The binder covers a largely hydrophobic stretch of β-strands, along with the neighboring loops and a short helix, on an O-methyltransferase domain-containing protein from Methyloceanibacter stevinii. Charged residues are scattered around this surface. The binder is a 73-residue miniprotein built from helices and strands. All structures and binding effects here come from calculation, not from experiment.

Target sequence: MLDDAMRLFDVLEFADRIEFLPGDAREEVPAVADIYVLKSVLQQHDDKDAAAILENCRRAMTPGARLVVHERLMPEDPSADPEAIMIDLHMMAITGGKTRTLAEMESLISSAGLSVAGHRKTSGGMTAIDVRTP

Starting binder sequence: SDALFDFFLNDVDEDEEVLIPIPSDEEGGKDFVRMPASVFREILRRASEDDDVDALIFPVDKDGRVVGIRIRN

The two are predicted to dock like this:
């Protein structure tokens, strides 16, 4: 109770400035924004649904809007840790999604009519991909 | 360092609006939150005592108001 209450109170001072918008990213992105963040979203979806989410973001984005994809990516060289990769793929298949390499992610983003402007990797294995409209 | 925090620190104006999909329920649907970049940056700052923020969860009351944040690194 107290531990949960402390975590729940972390945002109370900001609650008035956070707007909740019901929706489904596979169907529509419901609002205009300057920055769209897909943090650990695309990995929960197969290529069809992930592409749909990206296309919906593109349709909502005005000129100058930016999209950031923030996910753990699969290493390009499977020999680096092949057993861990196979375990990760198996767990992702159970969820109906997949972990993607950077190349796979760039291809998916391009297929949705968006362009990759750059990317940055952290020591924790997460990558932030800067995505723009063409 | 957290690449997402660095992006919001260095490349984003504080009053720009940020839209983020969030988990809606056990059925795997996605809802959204929208907030100023300054708010999201502060949330990331509080979450990033290590390099990674795996999930942000925004509990919502029956009236659709955000009542907290649960952060998993």
């Amino acid at each position: 109770m107290l531990d949960d209450a402390m975590r729940l109170f972390d945002v109370l001072e900001f609650a008035d400035r956070i707007e909740f918008l019901p929706g489904d990213a596979r169907e529509e992105v419901p609002a205009v924004a300057d920055i769209y963040v897909l943090k650990s979203v695309l990995q929960q979806h197969d290529d069809k649904d992930a592409a749909a989410i990206l296309e919906n973001c593109r349709r909502a984005m005005t000129p100058g809007a930016r999209l950031v994809v923030h996910e753990r990516l699969m290493p390009e060289d499977p020999s680096a840790d092949p057993e861990a990769i196979m375990i990760d793929l198996h767990m992702m298949a159970i969820t109906g999604g997949k972990t993607r390499t950077l190349a796979e992610m760039e291809s998916l983003i391009s297929s949705a009519g968006l362009s990759v402007a750059g990317h940055r990797k952290t020591s924790g294995g997460m990558t932030a991909i800067d995505v723009r409209t063409p | 360092s957290d690449a997402l925090f660095d992006f919001f620190l260095n490349d984003v104006d504080e009053d720009e609006e940020v839209l983020i999909p969030i988990p809606s329920d056990e059925e795997g649907g996605k809802d959204f939150v929208r907030m100023p970049a300054s708010v999201f940056r502060e949330i990331l700052r509080r979450a990033s005592e290590d390099d990674d923020v795996d999930a942000l969860i925004f509990p919502v009351d029956k009236d659709g108001r955000v009542v907290g944040i649960r952060i998993r690194n």

Each variant is built on and compared with the current lead, the best design up to that point, which is initially the starting binder. Replacements always refer to binder positions.

## Variant 1: L4I+R70S

Binder Leu4, in the first helix, rests on target Val37, Val68 and His70, while binder Arg70 has no lasting contact. Predicted affinity is essentially unchanged, and the starting binder remains the lead. Ile4 loses Val37 but keeps the other partners, and Ser70 only grazes the target. A similar aliphatic side chain seems to be tolerated at position 4.

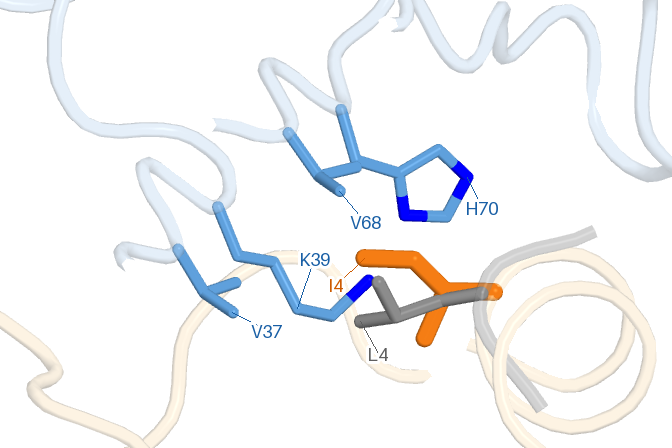
L4I beside target Val37, Val68 and His70, with the old side chain gray, the new one orange and target residues blue. The close-ups each come from a single predicted structure, whose polar contacts are dashed; the discussion ignores those that don't recur across predictions.

## Variant 2: I20S+F32L

Ile20, in the binder's first strand, touches target Val37. Phe32, in its second strand, pairs backbones with target Leu21 and lies against the loop from Gly23 to Pro30. Computed binding goes down sharply. No reliable bound structure emerges. Serine may undermine the hydrophobic first strand, but its effect cannot be separated from that of Leu32.

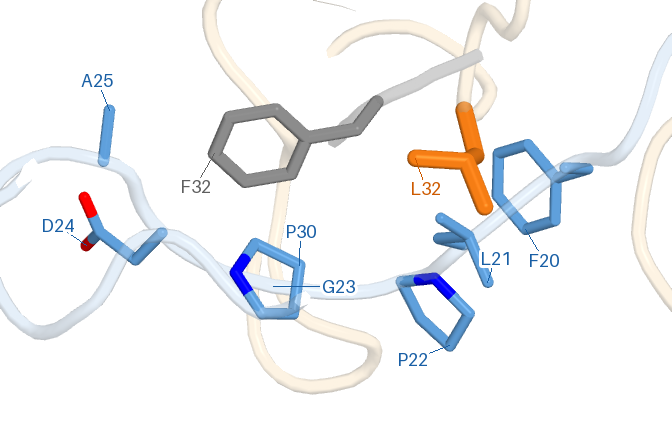
F32L, overlaid on the earlier pose, near target Leu21, Gly23, Ala25 and Pro30.

## Variant 3: L19R+R34M

Leu19, in the binder's first strand, sits against target Ala31 and Tyr36. Arg34, in the second, forms a salt bridge with target Glu19 and a hydrogen bond to the Val32 backbone. The pair is predicted to weaken binding greatly, leaving the pose uncertain. Putting a charge in a nonpolar spot and removing a salt bridge could each contribute.

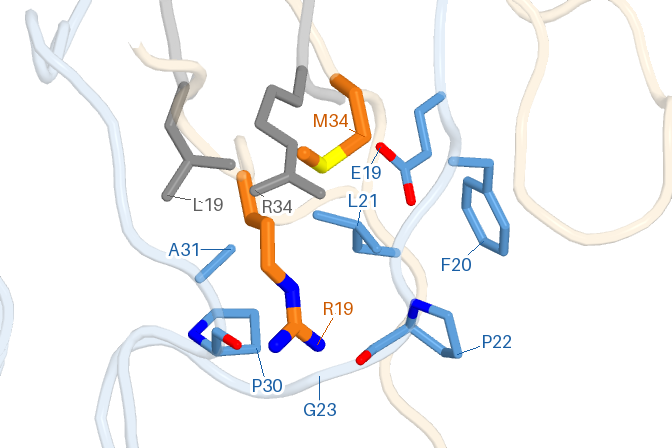
L19R+R34M, overlaid on the earlier pose, near target Glu19, Leu21, Pro30 and Ala31.

## Variant 4: R34E+R46K+D51E

Binder Arg34 and Arg46 form salt bridges with target Glu19 and Glu13, respectively, and binder Asp51 hydrogen-bonds to target Ser123. Predicted affinity falls steeply, and the complex cannot be modelled with confidence. The charge reversal is the likeliest cause, since Glu34 would face another glutamate and the other replacements preserve charge.

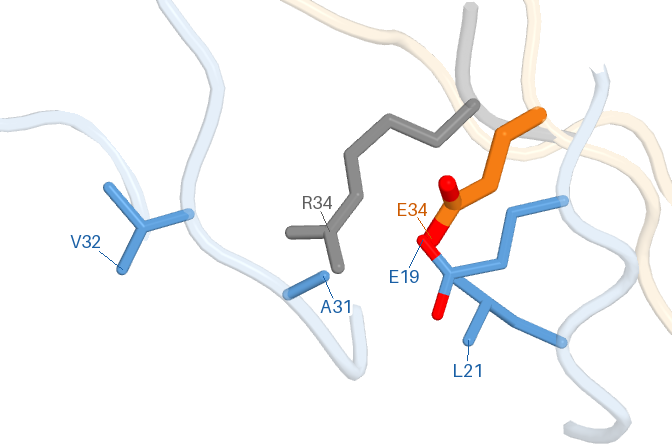
R34E, overlaid on the earlier pose, near target Glu19, Leu21 and Val32.

## Variant 5: D2S+V33Y

Asp2, near the binder's N-terminus, skims target His70 and Thr122, and the strand residue Val33 touches target Ile18. Computed binding holds about level, so the lead stays. Tyr33 keeps Ile18 and also reaches Phe20, while Ser2 remains peripheral. There appears to be room for a ring at position 33, with no evident benefit.

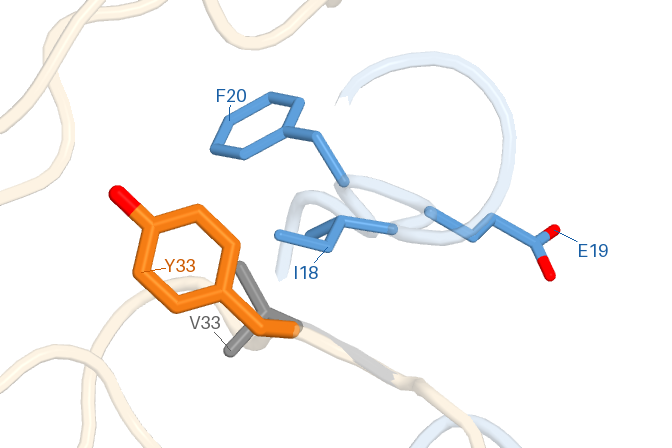
V33Y beside target Ile18, Glu19 and Phe20.

## Variant 6: I22V+F32I

Binder Ile22 leans on target Phe20, and binder Phe32 covers the target loop around Ala25 and Pro30. Together the replacements are predicted to weaken binding. Val22 has no stable partner. Ile32 keeps Leu21, Val29 and Pro30 but lets go of Gly23 through Ala25. Losing this packing with little in return may explain the decline.

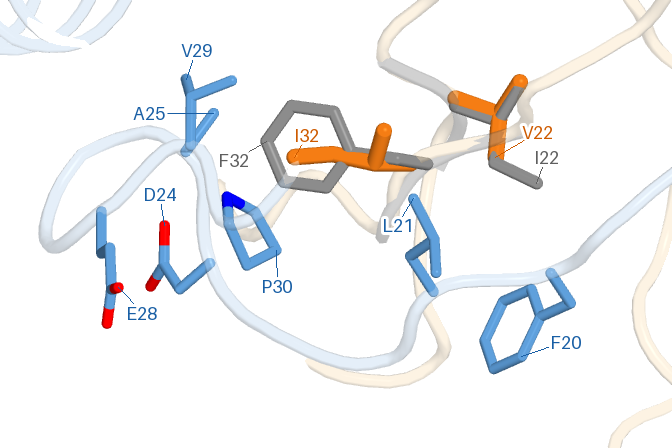
F32I+I22V near target Phe20, Leu21, Ala25, Val29 and Pro30.

## Variant 7: K30L+V67T

Lys30, in the binder's second strand, pairs backbones with target Asp24, and the loop residue Val67 brushes target Val11 and Leu12. Predicted affinity rises, and this variant becomes the current lead. Leu30 settles against target Ala25, while Thr67 stays marginal. Binder Leu19 also picks up target Pro30 and Val32. Better nonpolar packing along this target loop is a plausible reason, though neither replacement is tested alone.

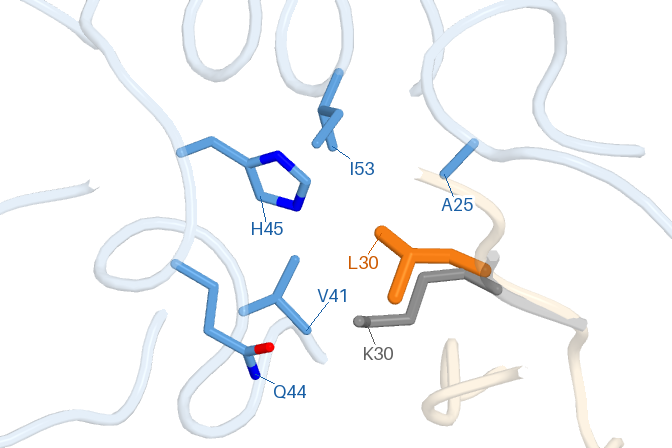
K30L among target Ala25, Val41, Gln44, His45 and Ile53.

## Variant 8: A3G+D50K

Ala3, in the binder's first helix, lightly touches target Arg120, Thr122, Met126 and Ala128. The binder's loop residue Asp50 has no regular partner. Computed binding goes down. Gly3 no longer reaches Met126 or Ala128, and Lys50 lies close to target Arg7. A more flexible helix and repulsion between positive charges may both play a part.

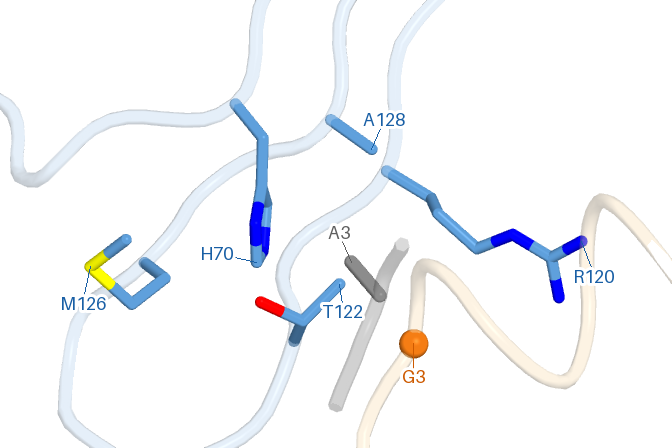
A3G near target Arg120, Thr122, Met126 and Ala128.

## Variant 9: V18Y+I22F+E42L

In the binder's first strand, Val18 contacts target Ile35 and Ile22 contacts target Phe20. Glu42, in its second helix, lies against target Phe14. The result is a large fall in predicted affinity, with no dependable pose. The new aromatic rings might crowd the strand, but there are no modelled contacts to confirm this.

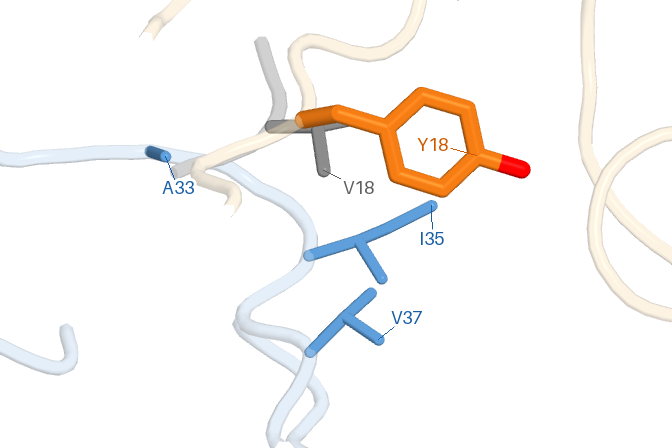
V18Y, overlaid on the earlier pose, near target Ala33, Ile35 and Val37.

## Variant 10: P21I+G29K+F32Q

Pro21, in the binder's first strand, touches target Leu38. Binder Gly29 grazes target Asp24 and Arg26, and binder Phe32 spreads over target Leu21, Gly23, Ala25, Val29 and Pro30. The combination is predicted to strengthen binding and takes over as the current lead.

Ile21 forms backbone hydrogen bonds with target Val37 and Lys39 and nestles among Ala25, Val29 and Leu38. Proline has no backbone NH to donate, so replacing it probably lets the strand pairing extend. Gln32 gives up the ring's packing but keeps the Leu21 pairing and hydrogen-bonds to the target Pro22 backbone, while Lys29 stays at the margin. Ile21 may be filling in for the lost ring, although the individual contributions are unresolved.

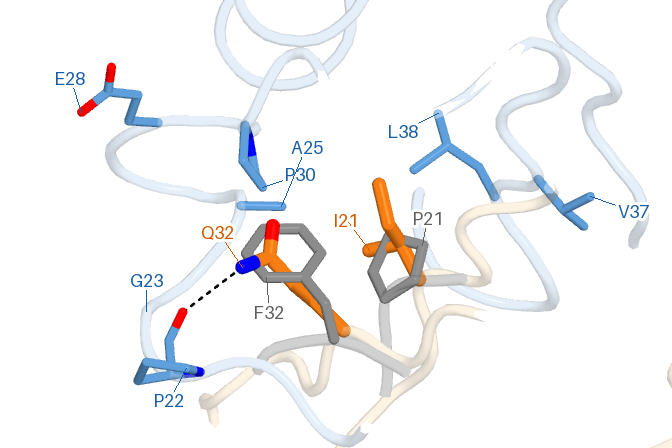
F32Q+P21I near target Pro22, Ala25, Pro30, Val37 and Leu38.

## Variant 11: D6S+N10E+D31Y

In the binder's first helix, Asp6 rests against target Arg120 and Asn10 just reaches it. Binder Asp31 lies on target Phe20. Predicted affinity falls a long way. None of the new side chains holds a steady contact, and binder Leu4 and Phe8 both lose target Val37, which suggests that the helix is dislodged.

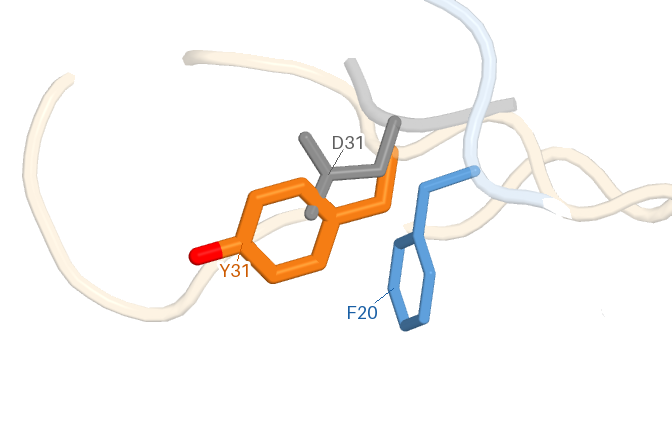
D31Y with target Phe20.

## Variant 12: D31I+D54Y

Binder Asp31 contacts target Phe20, and Asp54, in the third strand, has a backbone hydrogen bond with target Ser40. Computed binding drops. Ile31 keeps Phe20, while Tyr54 switches its hydrogen bond to target Lys39 and touches Met126. Elsewhere, binder Leu30 loses target Ala25 and Arg26, so the added bulk may come at the cost of the existing fit.

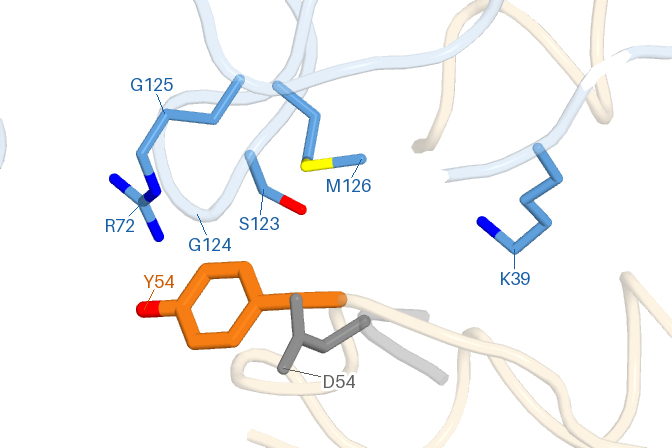
D54Y near target Lys39, Arg72 and Met126.

## Variant 13: I22V+I69V

Binder Ile22 now rests on target Lys39. Ile69, in the binder's last strand, pairs backbones with target Phe9 and touches Val11. Computed binding goes up, making this the current lead.

Val22 only brushes target Lys39 and Val41, while Val69 keeps its contacts and adds packing against Phe9. Binder Ile43, Ala47 and Glu49 also gain target Val11, Phe9 and Arg7, respectively. Smaller side chains may let the target's N-terminal strand sit closer. Since I22V also appears in variant 6, either its effect depends on context or its companion replacement decides the outcome.

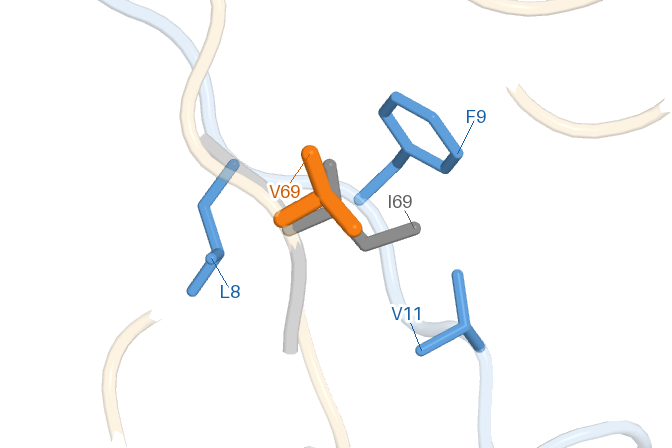
I69V beside target Leu8, Phe9 and Val11.

## Variant 14: A47M+V69W

Ala47, in the binder's second helix, has a backbone hydrogen bond with target Arg7 and touches Phe9. Binder Val69 pairs with Phe9 and contacts Val11. These replacements are predicted to weaken binding. Met47 loses both partners, and Trp69 still touches Phe9 but no longer pairs with its backbone. The larger side chains probably push the target strand away.

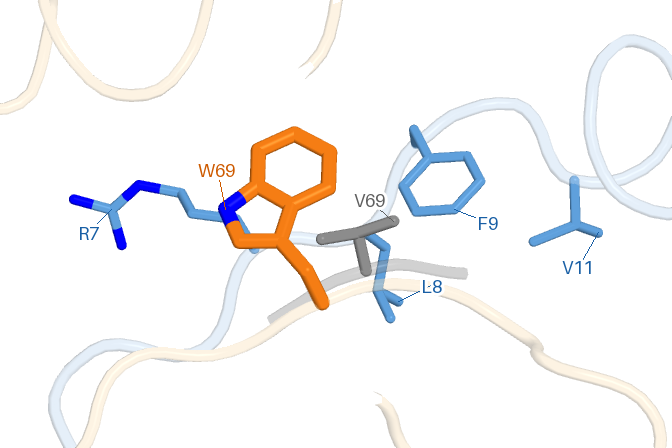
V69W beside target Arg7, Leu8, Phe9 and Val11.

## Variant 15: L4E+R46F

Binder Leu4 sits on target Val37, Val68 and His70, while binder Arg46 lies against target Phe9 and Phe14 and forms a salt bridge with Glu13. Computed binding goes down heavily. Glu4 trades its packing for a salt bridge with target Lys39, and Phe46 contacts only target Leu8. The new interactions apparently cannot make up for those lost at both helices.

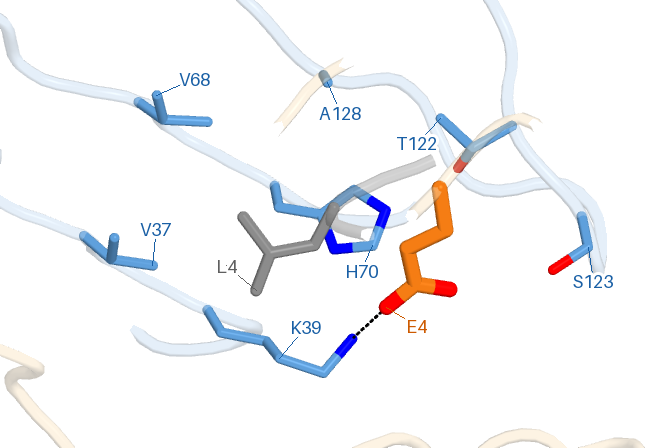
L4E near target Val37, Lys39, Val68 and His70.

## Variant 16: L4H+E42F

Binder Leu4 occupies the patch formed by target Val37, Val68 and His70, and binder Glu42 touches target Phe14. Predicted affinity falls. Phe42 keeps the Phe14 contact, but His4 finds no lasting partner and binder Phe8 loses target Val37. Taken with the isoleucine and glutamate variants, this suggests that position 4 suits an aliphatic side chain.

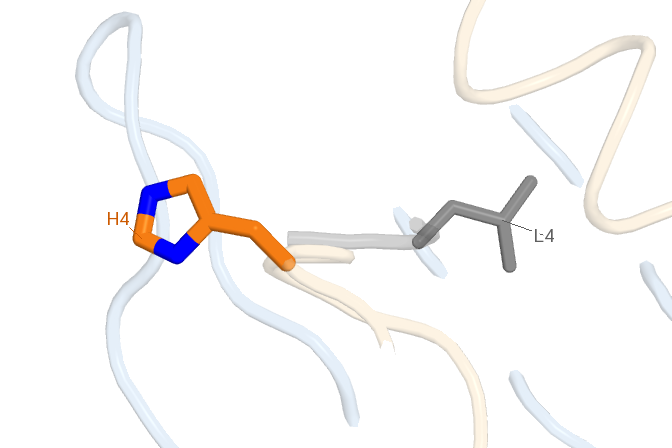
L4H, with the old binder overlaid on the new pose and no target residue near enough to show.

## Variant 17: E16I+R34E+M35E

The binder's loop residue Glu16 touches target Ile35 and the like-charged Asp34. Binder Arg34 forms its salt bridge with target Glu19, and binder Met35 rests on target Ile18. The set is predicted to weaken binding severely, and no convincing pose is found. Any relief from removing Glu16 is probably outweighed by placing acids next to target Glu19 and the nonpolar Ile18.

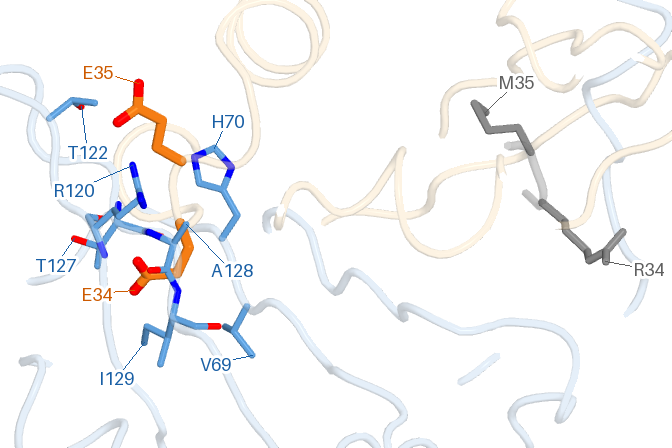
R34E+M35E, overlaid on the earlier pose, with target His70, Arg120, Thr122 and Ala128 among the residues drawn.

## Variant 18: L19A+P23V

In the binder's first strand, Leu19 pairs backbones with target Ile35 and Val37 and touches Pro30, Val32 and Tyr36. Pro23 rests on target Ser40 and Gln44. Computed binding goes down. Ala19 keeps the pairing and Tyr36 but loses Pro30 and Val32, and Val23 hardly reaches Gln44. Binder Ile21 also loses several contacts, suggesting that the strand needs side-chain packing to stay seated.

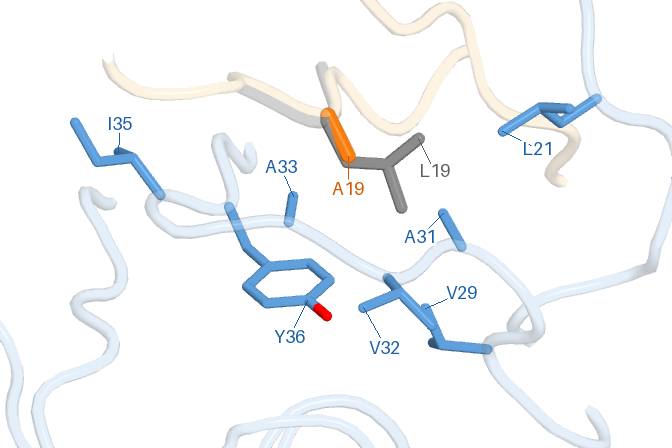
L19A near target Val32, Ile35 and Tyr36.

## What the predictions favor

The best design overall is variant 13, which carries P21I, I22V, G29K, K30L, F32Q, V67T and I69V. Its predicted binding is far stronger than that of the starting binder, and its interface is modelled with confidence.

Final binder sequence: SDALFDFFLNDVDEDEEVLIIVPSDEEGKLDQVRMPASVFREILRRASEDDDVDALIFPVDKDGRVTGVRIRN

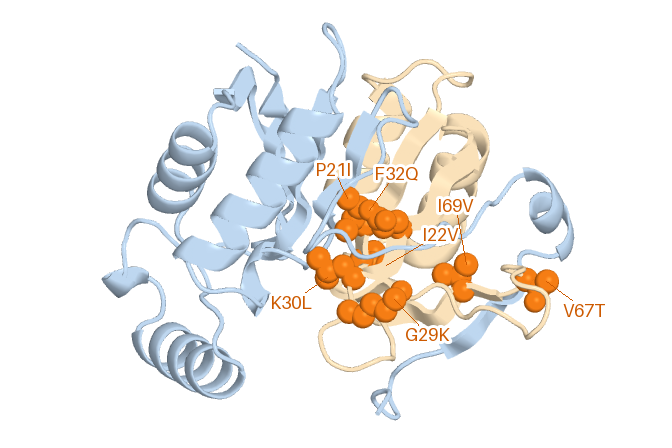
The final complex, with the target pale blue, the binder pale orange and side chains that differ from the start shown as orange spheres.

The predictions favor a binder that pairs backbones with the target in three places: binder residues 17 to 21 along target Asp34 to Lys39, residues 32 and 34 along Leu21 and Glu19, and residues 67 to 71 along Val11 to Arg7. Position 21 appears best served by a hydrophobic residue with a free backbone NH.

Aliphatic side chains are favored at binder position 4 against target Val37 and Val68, at 19 against Pro30 and Tyr36, and at 30 against Ala25. Phe7 and Phe8 complete the first helix's hydrophobic face. Small residues at 47 and 69 leave room for target Phe9, and position 32 can be polar when Ile21 is present. Arginines at 34 and 46 complement target Glu19 and Glu13.

The predictions argue against polar or charged residues at positions 4 and 19, trimming Leu19, an acid at 34, and extra bulk at 47 and 69. Because every variant combines replacements, these preferences are inferences from the pattern of results.